The target is a GNAT family acetyltransferase from Parvibaculaceae.

Target sequence: MQLETDRLLLRQFRADDIDAYAEMVADDEAMRFVGGVGTKADAWRRMAKWAGQWVLRGYGEFAVEEKVTGRFVGLCGPYYPIDWPQAELGWQIARPSWGQGYAPEAARACARWMFEDLGMPRIISMIDPQNAASIRVAEKLGERVDGKFVSKGSGLLIYAMSRDEFVST

Starting minibinder sequence: MTEDEKVEAQLRRIAALSPDAQRRVYRVLRLLAAHIGPDDEEEREVIVDENVFVVNGGIAFALVPHDDREQRRAAQ

Structure prediction before any mutation:
């Protein structure tokens, strides 16, 4: 299963993505809000988790590839832990590829697929309030804050969008 | 106030909201309960529009509505 945009190919992970993904996982700025810095071994375990969703659910996170270069530039797609009431749409773009609109481009393709093909009535994205870049992506996608939870001045915003709201963006 | 009394008071507050607001509050409570677990003792504010609910993991889990489909899923 693959998705295609003007500039991106959204494909399943393969083992040789590990070097590029490990560079992203080792990057402090890239990982600040999304699971933290890790080793190459941590990156392998995370990549196995992303691929494992496909085996268990039949859908999951995509590896994001830039079509013109063939380079791995990040990941985007549904994340749906078994105990959650709804799926999350997430995105992570490698820092050298920031500033080109890749996150909203990938996220829009994934959202369309989640609504139209997977039949999801609603999606969320949980975003740290200090993650201004991801907030802008959620807003460009058409998500709106649906709630939040806060502890000691930290917390998460719950951005959300229904299928009907997506159609009108 | 005991935790049981806090749960009952907050259930009353939620029941007074519109049906749409109740659905939104319960969605956020379920996400928090899943995120932190029932044994987490740290109090957090759950905020939906102007409504604020102070909960820990146990209270959040106790507030999550009883739905036969969702309760059966949660029991797995």
């Amino acid at each position: 299963m693959q998705l295609e945009t003007d500039r991106l190919l959204l494909r399943q992970f393969r083992a040789d993505d590990i070097d590029a993904y490990a560079e992203m996982v080792a990057d402090d700025e890239a990982m600040r809000f999304v699971g933290g810095v890790g080793t190459k071994a941590d990156a392998w375990r995370r990549m196995a988790k992303w691929a494992g969703q496909w085996v268990l659910r039949g859908y999951g996170e995509f590896a994001v590839e830039e079509k013109v270069t063939g380079r791995f530039v990040g990941l985007c797609g549904p994340y749906y832990p078994i105990d959650w009431p709804q799926a999350e749409l997430g995105w992570q773009i490698a820092r050298p590829s920031w500033g080109q609109g890749y996150a909203p481009e990938a996220a829009r393709a994934c959202a369309r697929w989640m609504f139209e093909d997977l039949g999801m009535p609603r999606i969320i994205s949980m975003i740290d309030p200090q993650n201004a870049a991801s907030i802008r992506v959620a807003e460009k996608l058409g998500e709106r804050v649906d709630g939040k939870f806060v502890s000691k001045g930290s917390g998460l915003l719950i951005y959300a969008m229904s299928r009907d709201e997506f159609v009108s963006t | 106030m005991t935790e049981d009394e806090k749960v009952e008071a907050q259930l009353r507050r939620i029941a007074a909201l519109s049906p749409d607001a109740q659905r939104r509050v319960y969605r956020v409570l379920r996400l928090l309960a899943a995120h932190i677990g029932p044994d987490d003792e740290e109090e957090r504010e759950v905020i939906v529009d102007e409504n604020v609910f102070v909960v820990n993991g146990g209270i959040a889990f106790a507030l999550v509505p009883h739905d036969d489909r969702e309760q059966r899923r949660a029991a797995q």

All structures and effects on binding described here are computed predictions, and none has been measured.

Step 1 applies R27A/H66Y to the starting binder. R27, in helix 2, forms a salt bridge with target D146 but also lies against the like-charged target R122, while H66, in helix 3, has no stable contact with the target. The pair is predicted to be beneficial and becomes the running best. A27 only grazes target P85, and Y66 makes no lasting contact. Relief of charge repulsion may contribute, although it costs a salt bridge, and the gain cannot be assigned to either change alone.

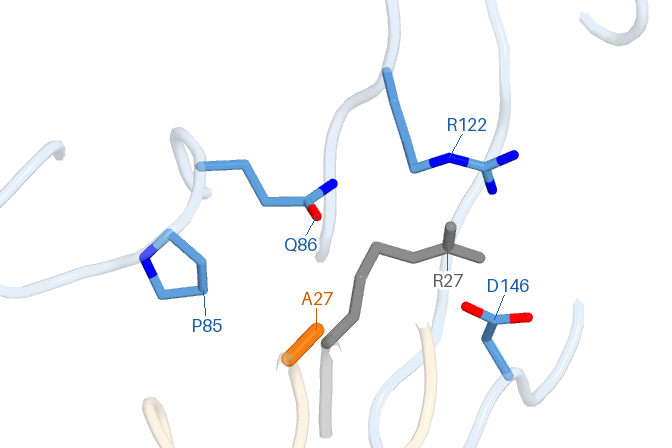
R27A, with the old side chain in gray, the new one in orange and target P85, Q86, R122 and D146 in blue. Here and below, any dashes link polar atoms that lie close in one sampled model; the discussion ignores those that don't recur across predictions.

Step 2 introduces R24N/R44K. Binder R24, in helix 2, holds target D146 through a salt bridge and a hydrogen bond to its backbone, and R44, in strand 1, rests against target V150 and S151. Predicted affinity decreases sharply, and the running best stands. The variant has no reliable bound model. Asparagine is short and uncharged, so it probably cannot reproduce the hold on D146, though the lysine may share the blame.

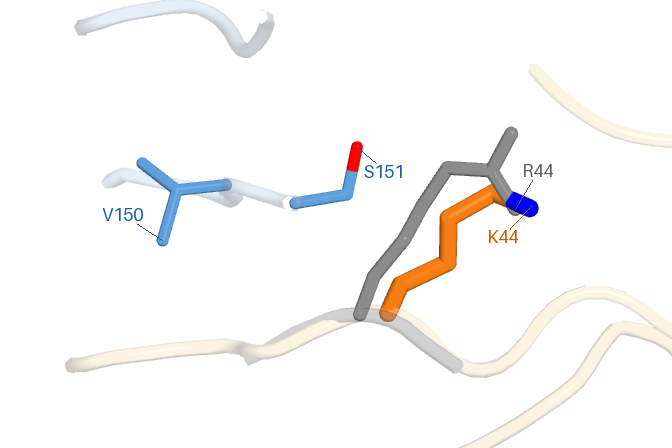
R44K beside target V150 and S151, with the variant overlaid on the earlier design's pose.

Step 3 combines R24K, at the binder residue paired with target D146, with V46D, at a strand 1 valine that lightly brushes target K148 and F149. The variant ranks far lower and is discarded. Its position on the target is uncertain. Lysine keeps the charge but lacks arginine's broad array of hydrogen bond donors, and aspartate is a poor strand former, so either change could be responsible.

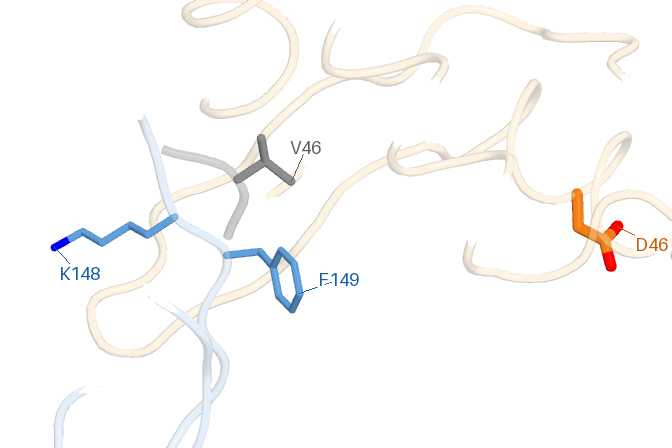
V46D near target K148 and F149, superimposed on the earlier design's pose.

In step 4, the changes are R30Y/E42D. Binder R30, in helix 2, lies against target P85, and the loop residue E42 contacts and hydrogen bonds to target S151. The result is inferior by the score and is not kept. No dependable pose emerges. The shorter aspartate may fall short of S151, or a rigid ring may fit beside P85 less easily than a flexible arginine.

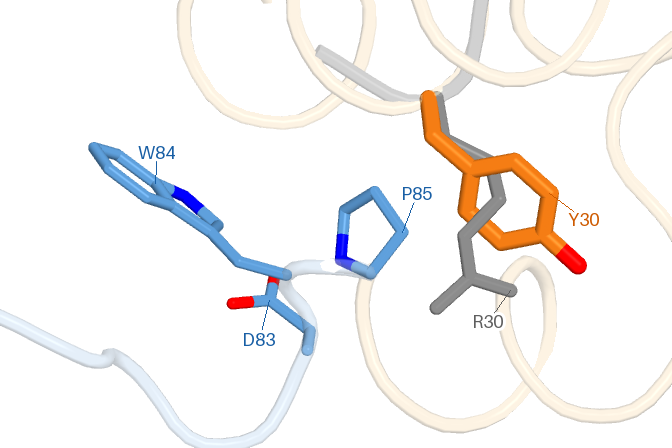
R30Y with target D83, W84 and P85.

Step 5 makes L31I/A34D in helix 2. Binder L31 sits among target W84, P85, I124, M126 and I158, whereas A34 only skims target D83 and W84. The pair is predicted to be deleterious and is dropped. D34 gains a hydrogen bond to W84, but I31 retains only M126 and I158. Isoleucine branches closer to the backbone than leucine and appears to fill this hydrophobic patch less completely, a loss the new bond may not repay.

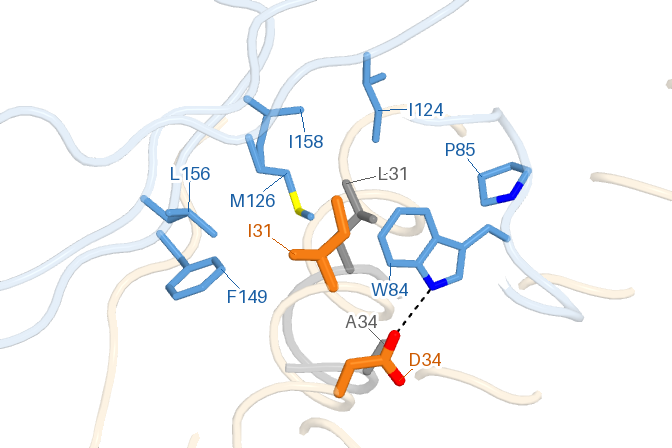
L31I/A34D among target W84, P85, I124, M126, F149, L156 and I158.

Step 6 alters strand 1 with E45L/V46D. Binder E45 forms a backbone hydrogen bond with the backbone of target V150, and V46 lies at the edge of target K148 and F149. The variant is far inferior by the score, leaving the running best in place. It cannot be placed with confidence. Leucine could in principle keep the backbone bond, so disruption of the strand by aspartate is plausible, but loss of the glutamate may also matter.

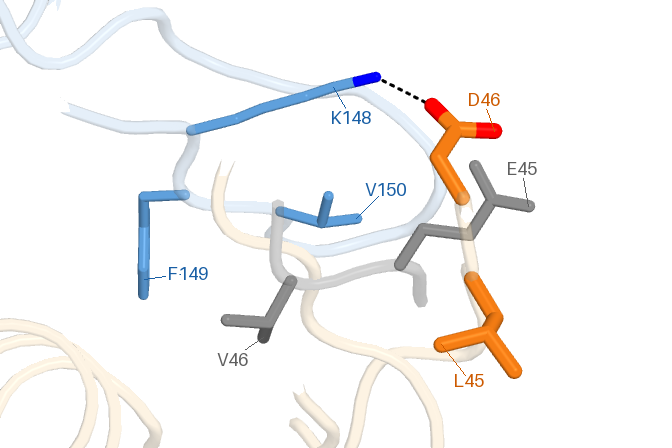
E45L/V46D alongside target K148, F149 and V150.

Step 7 tests R24F/I47Q. Binder R24 is the partner of target D146, while I47, in strand 1, pairs backbone to backbone with target K148 and leans against it. Predicted affinity decreases greatly, and neither change is retained. The binding mode is unresolved. Phenylalanine can supply neither arginine's salt bridge nor its side-chain hydrogen bond, and glutamine may support the strand less well than the β-branched isoleucine.

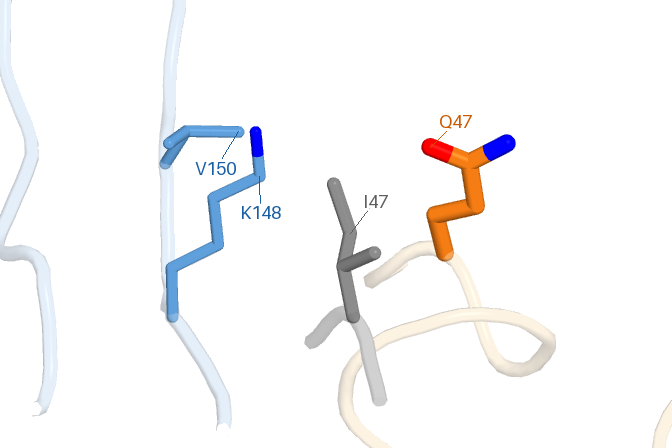
I47Q with target K148 and V150, shown on the earlier design's pose.

Step 8 brings in E45R/V46Q, where the binder's E45 backbone pairs with target V150 and V46 grazes target K148 and F149. The combination is predicted to be strongly deleterious and is set aside. No trustworthy complex is available to explain why. One change reverses a charge and the other removes a hydrophobic, strand-favoring side chain, and either might unsettle the pairing with the target's strand.

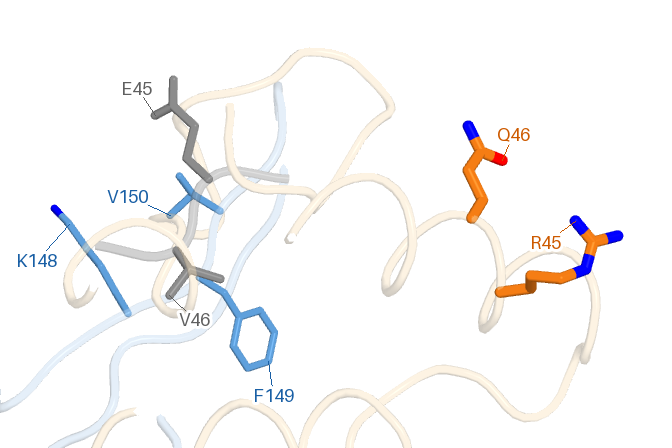
E45R/V46Q next to target K148, F149 and V150, overlaid on the earlier design's pose.

Step 9 makes R30T/L32A in helix 2, where binder R30 contacts target P85 and L32 contacts target F149. The variant ranks lower, so the running best is unchanged. The model does not settle on a bound arrangement. Both replacements are smaller than the originals, and they may leave gaps where the helix previously met the proline and phenylalanine rings.

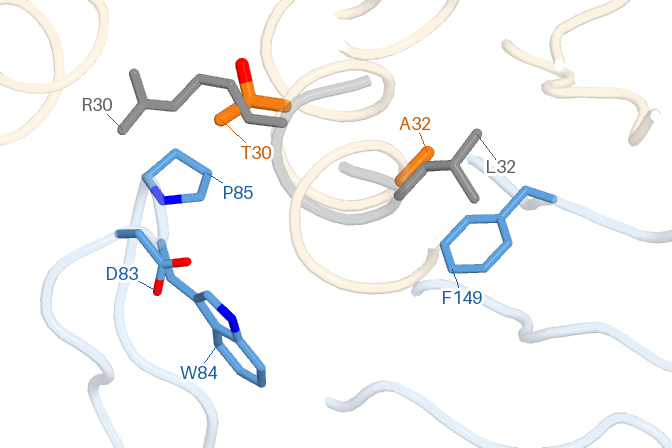
R30T/L32A with target D83, W84, P85 and F149.

Step 10 introduces A34K/E43D at peripheral binder positions: A34 is in slight contact with target D83 and W84, and the loop residue E43 with target S151. Predicted affinity decreases steeply, and the pair is rejected. The variant lacks a reliable pose, and the faint original contacts do not explain so large an effect. Lysine might crowd W84, or aspartate might alter the loop's shape, but both ideas are conjecture.

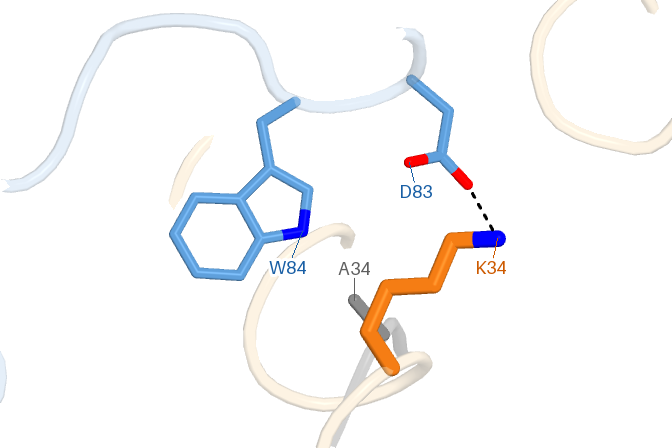
A34K beside target D83 and W84.

In step 11, V28E/I47D replaces two hydrophobic binder residues with acids. V28, in helix 2, rests on target G147 and F149, and I47 lies against target K148 while pairing with its backbone. The variant ranks far lower and is not carried forward. Its placement is uncertain. Although K148 offers a positive charge nearby, the likely cost of partly burying carboxylates and weakening the strand may outweigh any attraction.

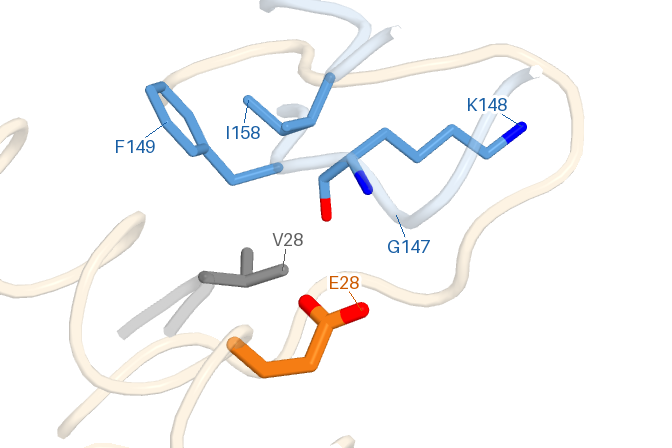
V28E near target G147, K148, F149 and I158, superimposed on the earlier design's pose.

Step 12 pairs L31V with A34K. Binder L31 contacts target W84, P85, I124, M126 and I158, and A34 borders target D83 and W84. The result is far inferior by the score and is discarded. No convincing bound model is obtained. Valine may be too short to span the hydrophobic patch, but A34K also accompanies the large decrease in step 10, so the valine's share is unknown.

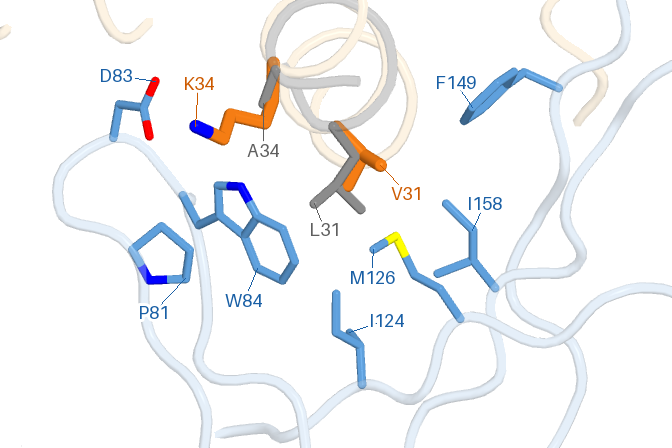
L31V/A34K among target P81, D83, W84, I124, M126, F149 and I158.

Step 13 applies R30V/V48Y. Binder R30 lies along target P85, and V48, in strand 1, just reaches target D146 and G147. These changes are predicted to be highly deleterious, and the running best stands. The new contacts cannot be assigned reliably. Valine favors a helix less than arginine does and may not reach P85, while a bulky tyrosine could crowd the target backbone around G147.

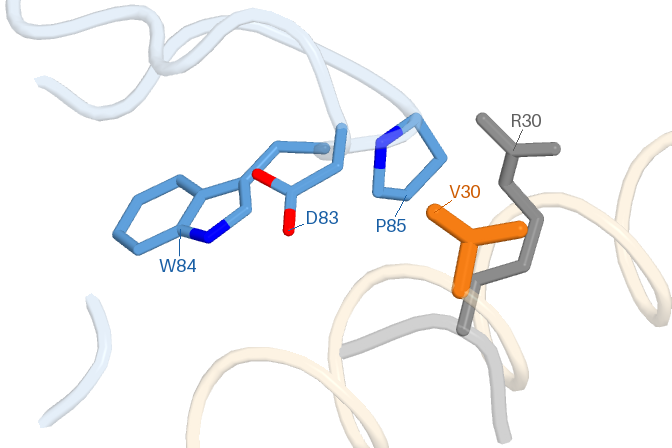
R30V with target D83, W84 and P85, shown on the earlier design's pose.

Step 14 makes V46Y/I47A in strand 1. Binder V46 brushes target K148 and F149, and I47 both contacts K148 and hydrogen bonds to it through the backbone. Predicted affinity decreases markedly, so both changes are dropped. The pose is again ill defined. Alanine offers little surface to K148 and is a weaker strand former than isoleucine, which could loosen the pairing, although a poor fit of the tyrosine is also possible.

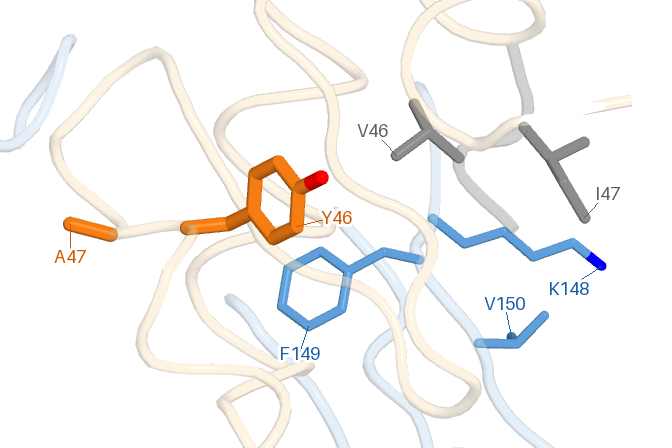
V46Y/I47A beside target K148, F149 and V150, overlaid on the earlier design's pose.

Step 15 tests H35Q/R44Y. Binder H35, in helix 2, lies against target F149 and L156, and R44, in strand 1, against target V150 and S151. The variant ranks far higher and becomes the running best, adding these changes to R27A/H66Y. Q35 only skims target W84, M126 and F149, Y44 rests on S151, and binder E43 gains a backbone hydrogen bond to S151. Tyrosine suits a strand and may steady the adjoining loop against the target. The contacts explain the size of the gain only in part, however, and neither change is tested alone.

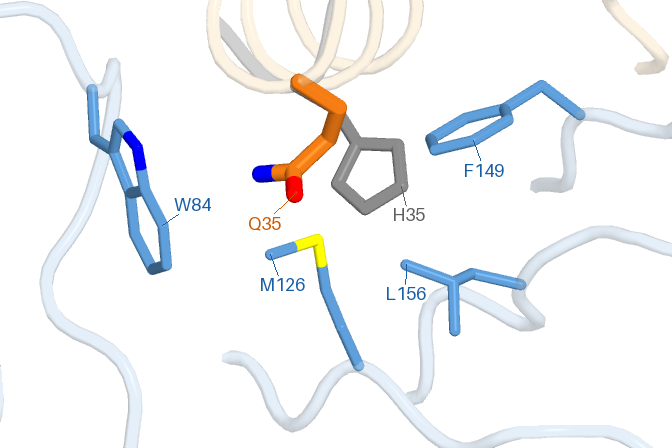
H35Q with target W84, M126, F149 and L156.

Step 16 introduces R24Q/L31F. Binder R24 makes the salt bridge to target D146 and a hydrogen bond to its backbone, and L31 occupies the patch of target W84, P85, I124, M126 and I158. The variant is inferior by the score to the new running best and is not kept. Q24 still touches and hydrogen bonds to D146, but the salt bridge is gone. F31 keeps all of leucine's partners, and binder Q35 now settles against target F149 and L156. The missing charge pair is a plausible cause, though the larger ring may also fit less comfortably.

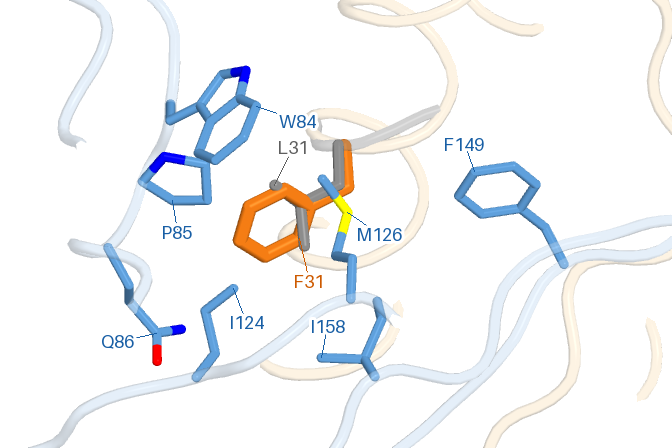
L31F among target W84, P85, Q86, I124, M126, F149 and I158.

In step 17, the changes are R23Q/L31V, both in helix 2. Binder R23 sits near the like-charged target R122, and L31 spans the hydrophobic patch from target W84 to I158. The pair is predicted to be strongly deleterious and is rejected. Q23 has no persistent target contact. V31 keeps target P85, M126 and I158 and adds F149, but loses W84 and I124. Isoleucine also loses those two in step 5, suggesting that a β-branched residue covers this patch poorly and that easing the repulsion at R122 does not compensate.

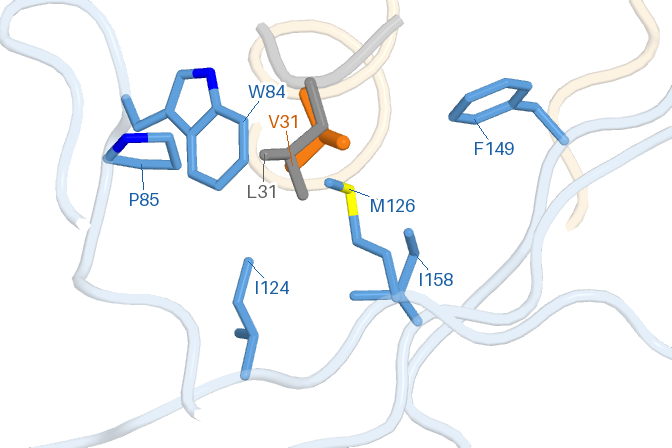
L31V with target W84, P85, I124, M126, F149 and I158.

Step 18 applies A27R/V28T, restoring the binder's original arginine at position 27. In the running best, A27 rests on target P85, and V28 on target G147 and F149. The pair is predicted to be neutral, and the running best is retained. R27 contacts target P85 and R122 and regains the salt bridge with target D146, while T28 shifts to target K148 and I158. R27 again brings positive charge close to R122, but binder R23 no longer does, so the electrostatic gains and losses may roughly cancel. Threonine resembles valine in shape, which may explain why it is tolerated in this combination.

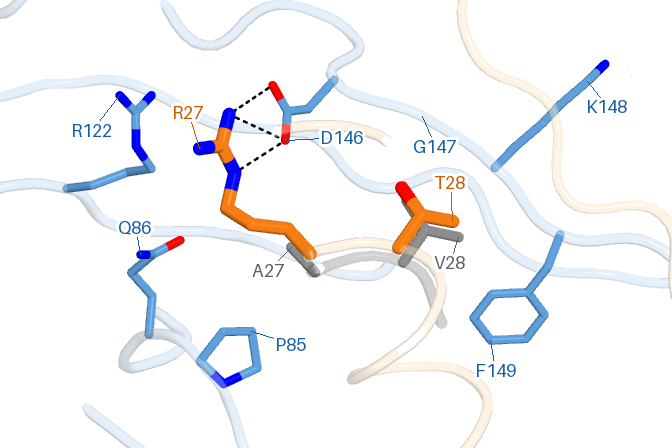
A27R/V28T with target P85, Q86, R122, D146, G147, K148 and F149.

The best design overall is that of step 15, which carries R27A/H35Q/R44Y/H66Y. It ranks far higher than the starting design, and its interface is predicted with confidence.

Final sequence: MTEDEKVEAQLRRIAALSPDAQRRVYAVLRLLAAQIGPDDEEEYEVIVDENVFVVNGGIAFALVPYDDREQRRAAQ

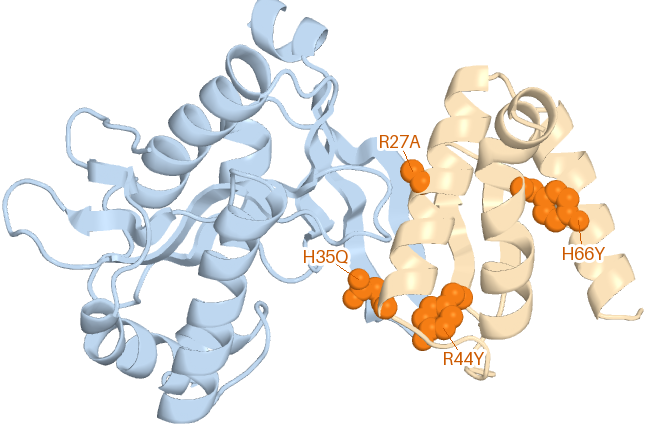
The whole final complex, with the target in pale blue, the binder in pale orange and the side chains that differ from the start as orange spheres.

The predictions favor a binder that covers the target's hydrophobic patch with a helix and pairs a strand with target K148 to V150. On the helix, leucine is preferred at position 31, where it reaches target W84, P85, I124, M126 and I158, and arginine at position 24, where it engages both the charge and the backbone of target D146. Every variant that replaces either ranks lower, though always with a second change present. Around them, the best model places a compact, uncharged residue at 28 and leucine at 32 against target F149, with A27 and R30 against target P85. Arginine at 27 is also tolerated alongside T28.

On the strand, binder E45 and I47 supply the backbone hydrogen bonds, and the predictions favor keeping E45 and hydrophobic, β-branched residues at 46 to 48. Binder E42, E43 and Y44 gather around target S151, and tyrosine at 44 together with glutamine at 35 gives the largest predicted gain. As far as paired changes can show, the choices to avoid are β-branched residues at 31, loss of arginine at 24 or 30, acids at 28, 46 or 47, and lysine at 34.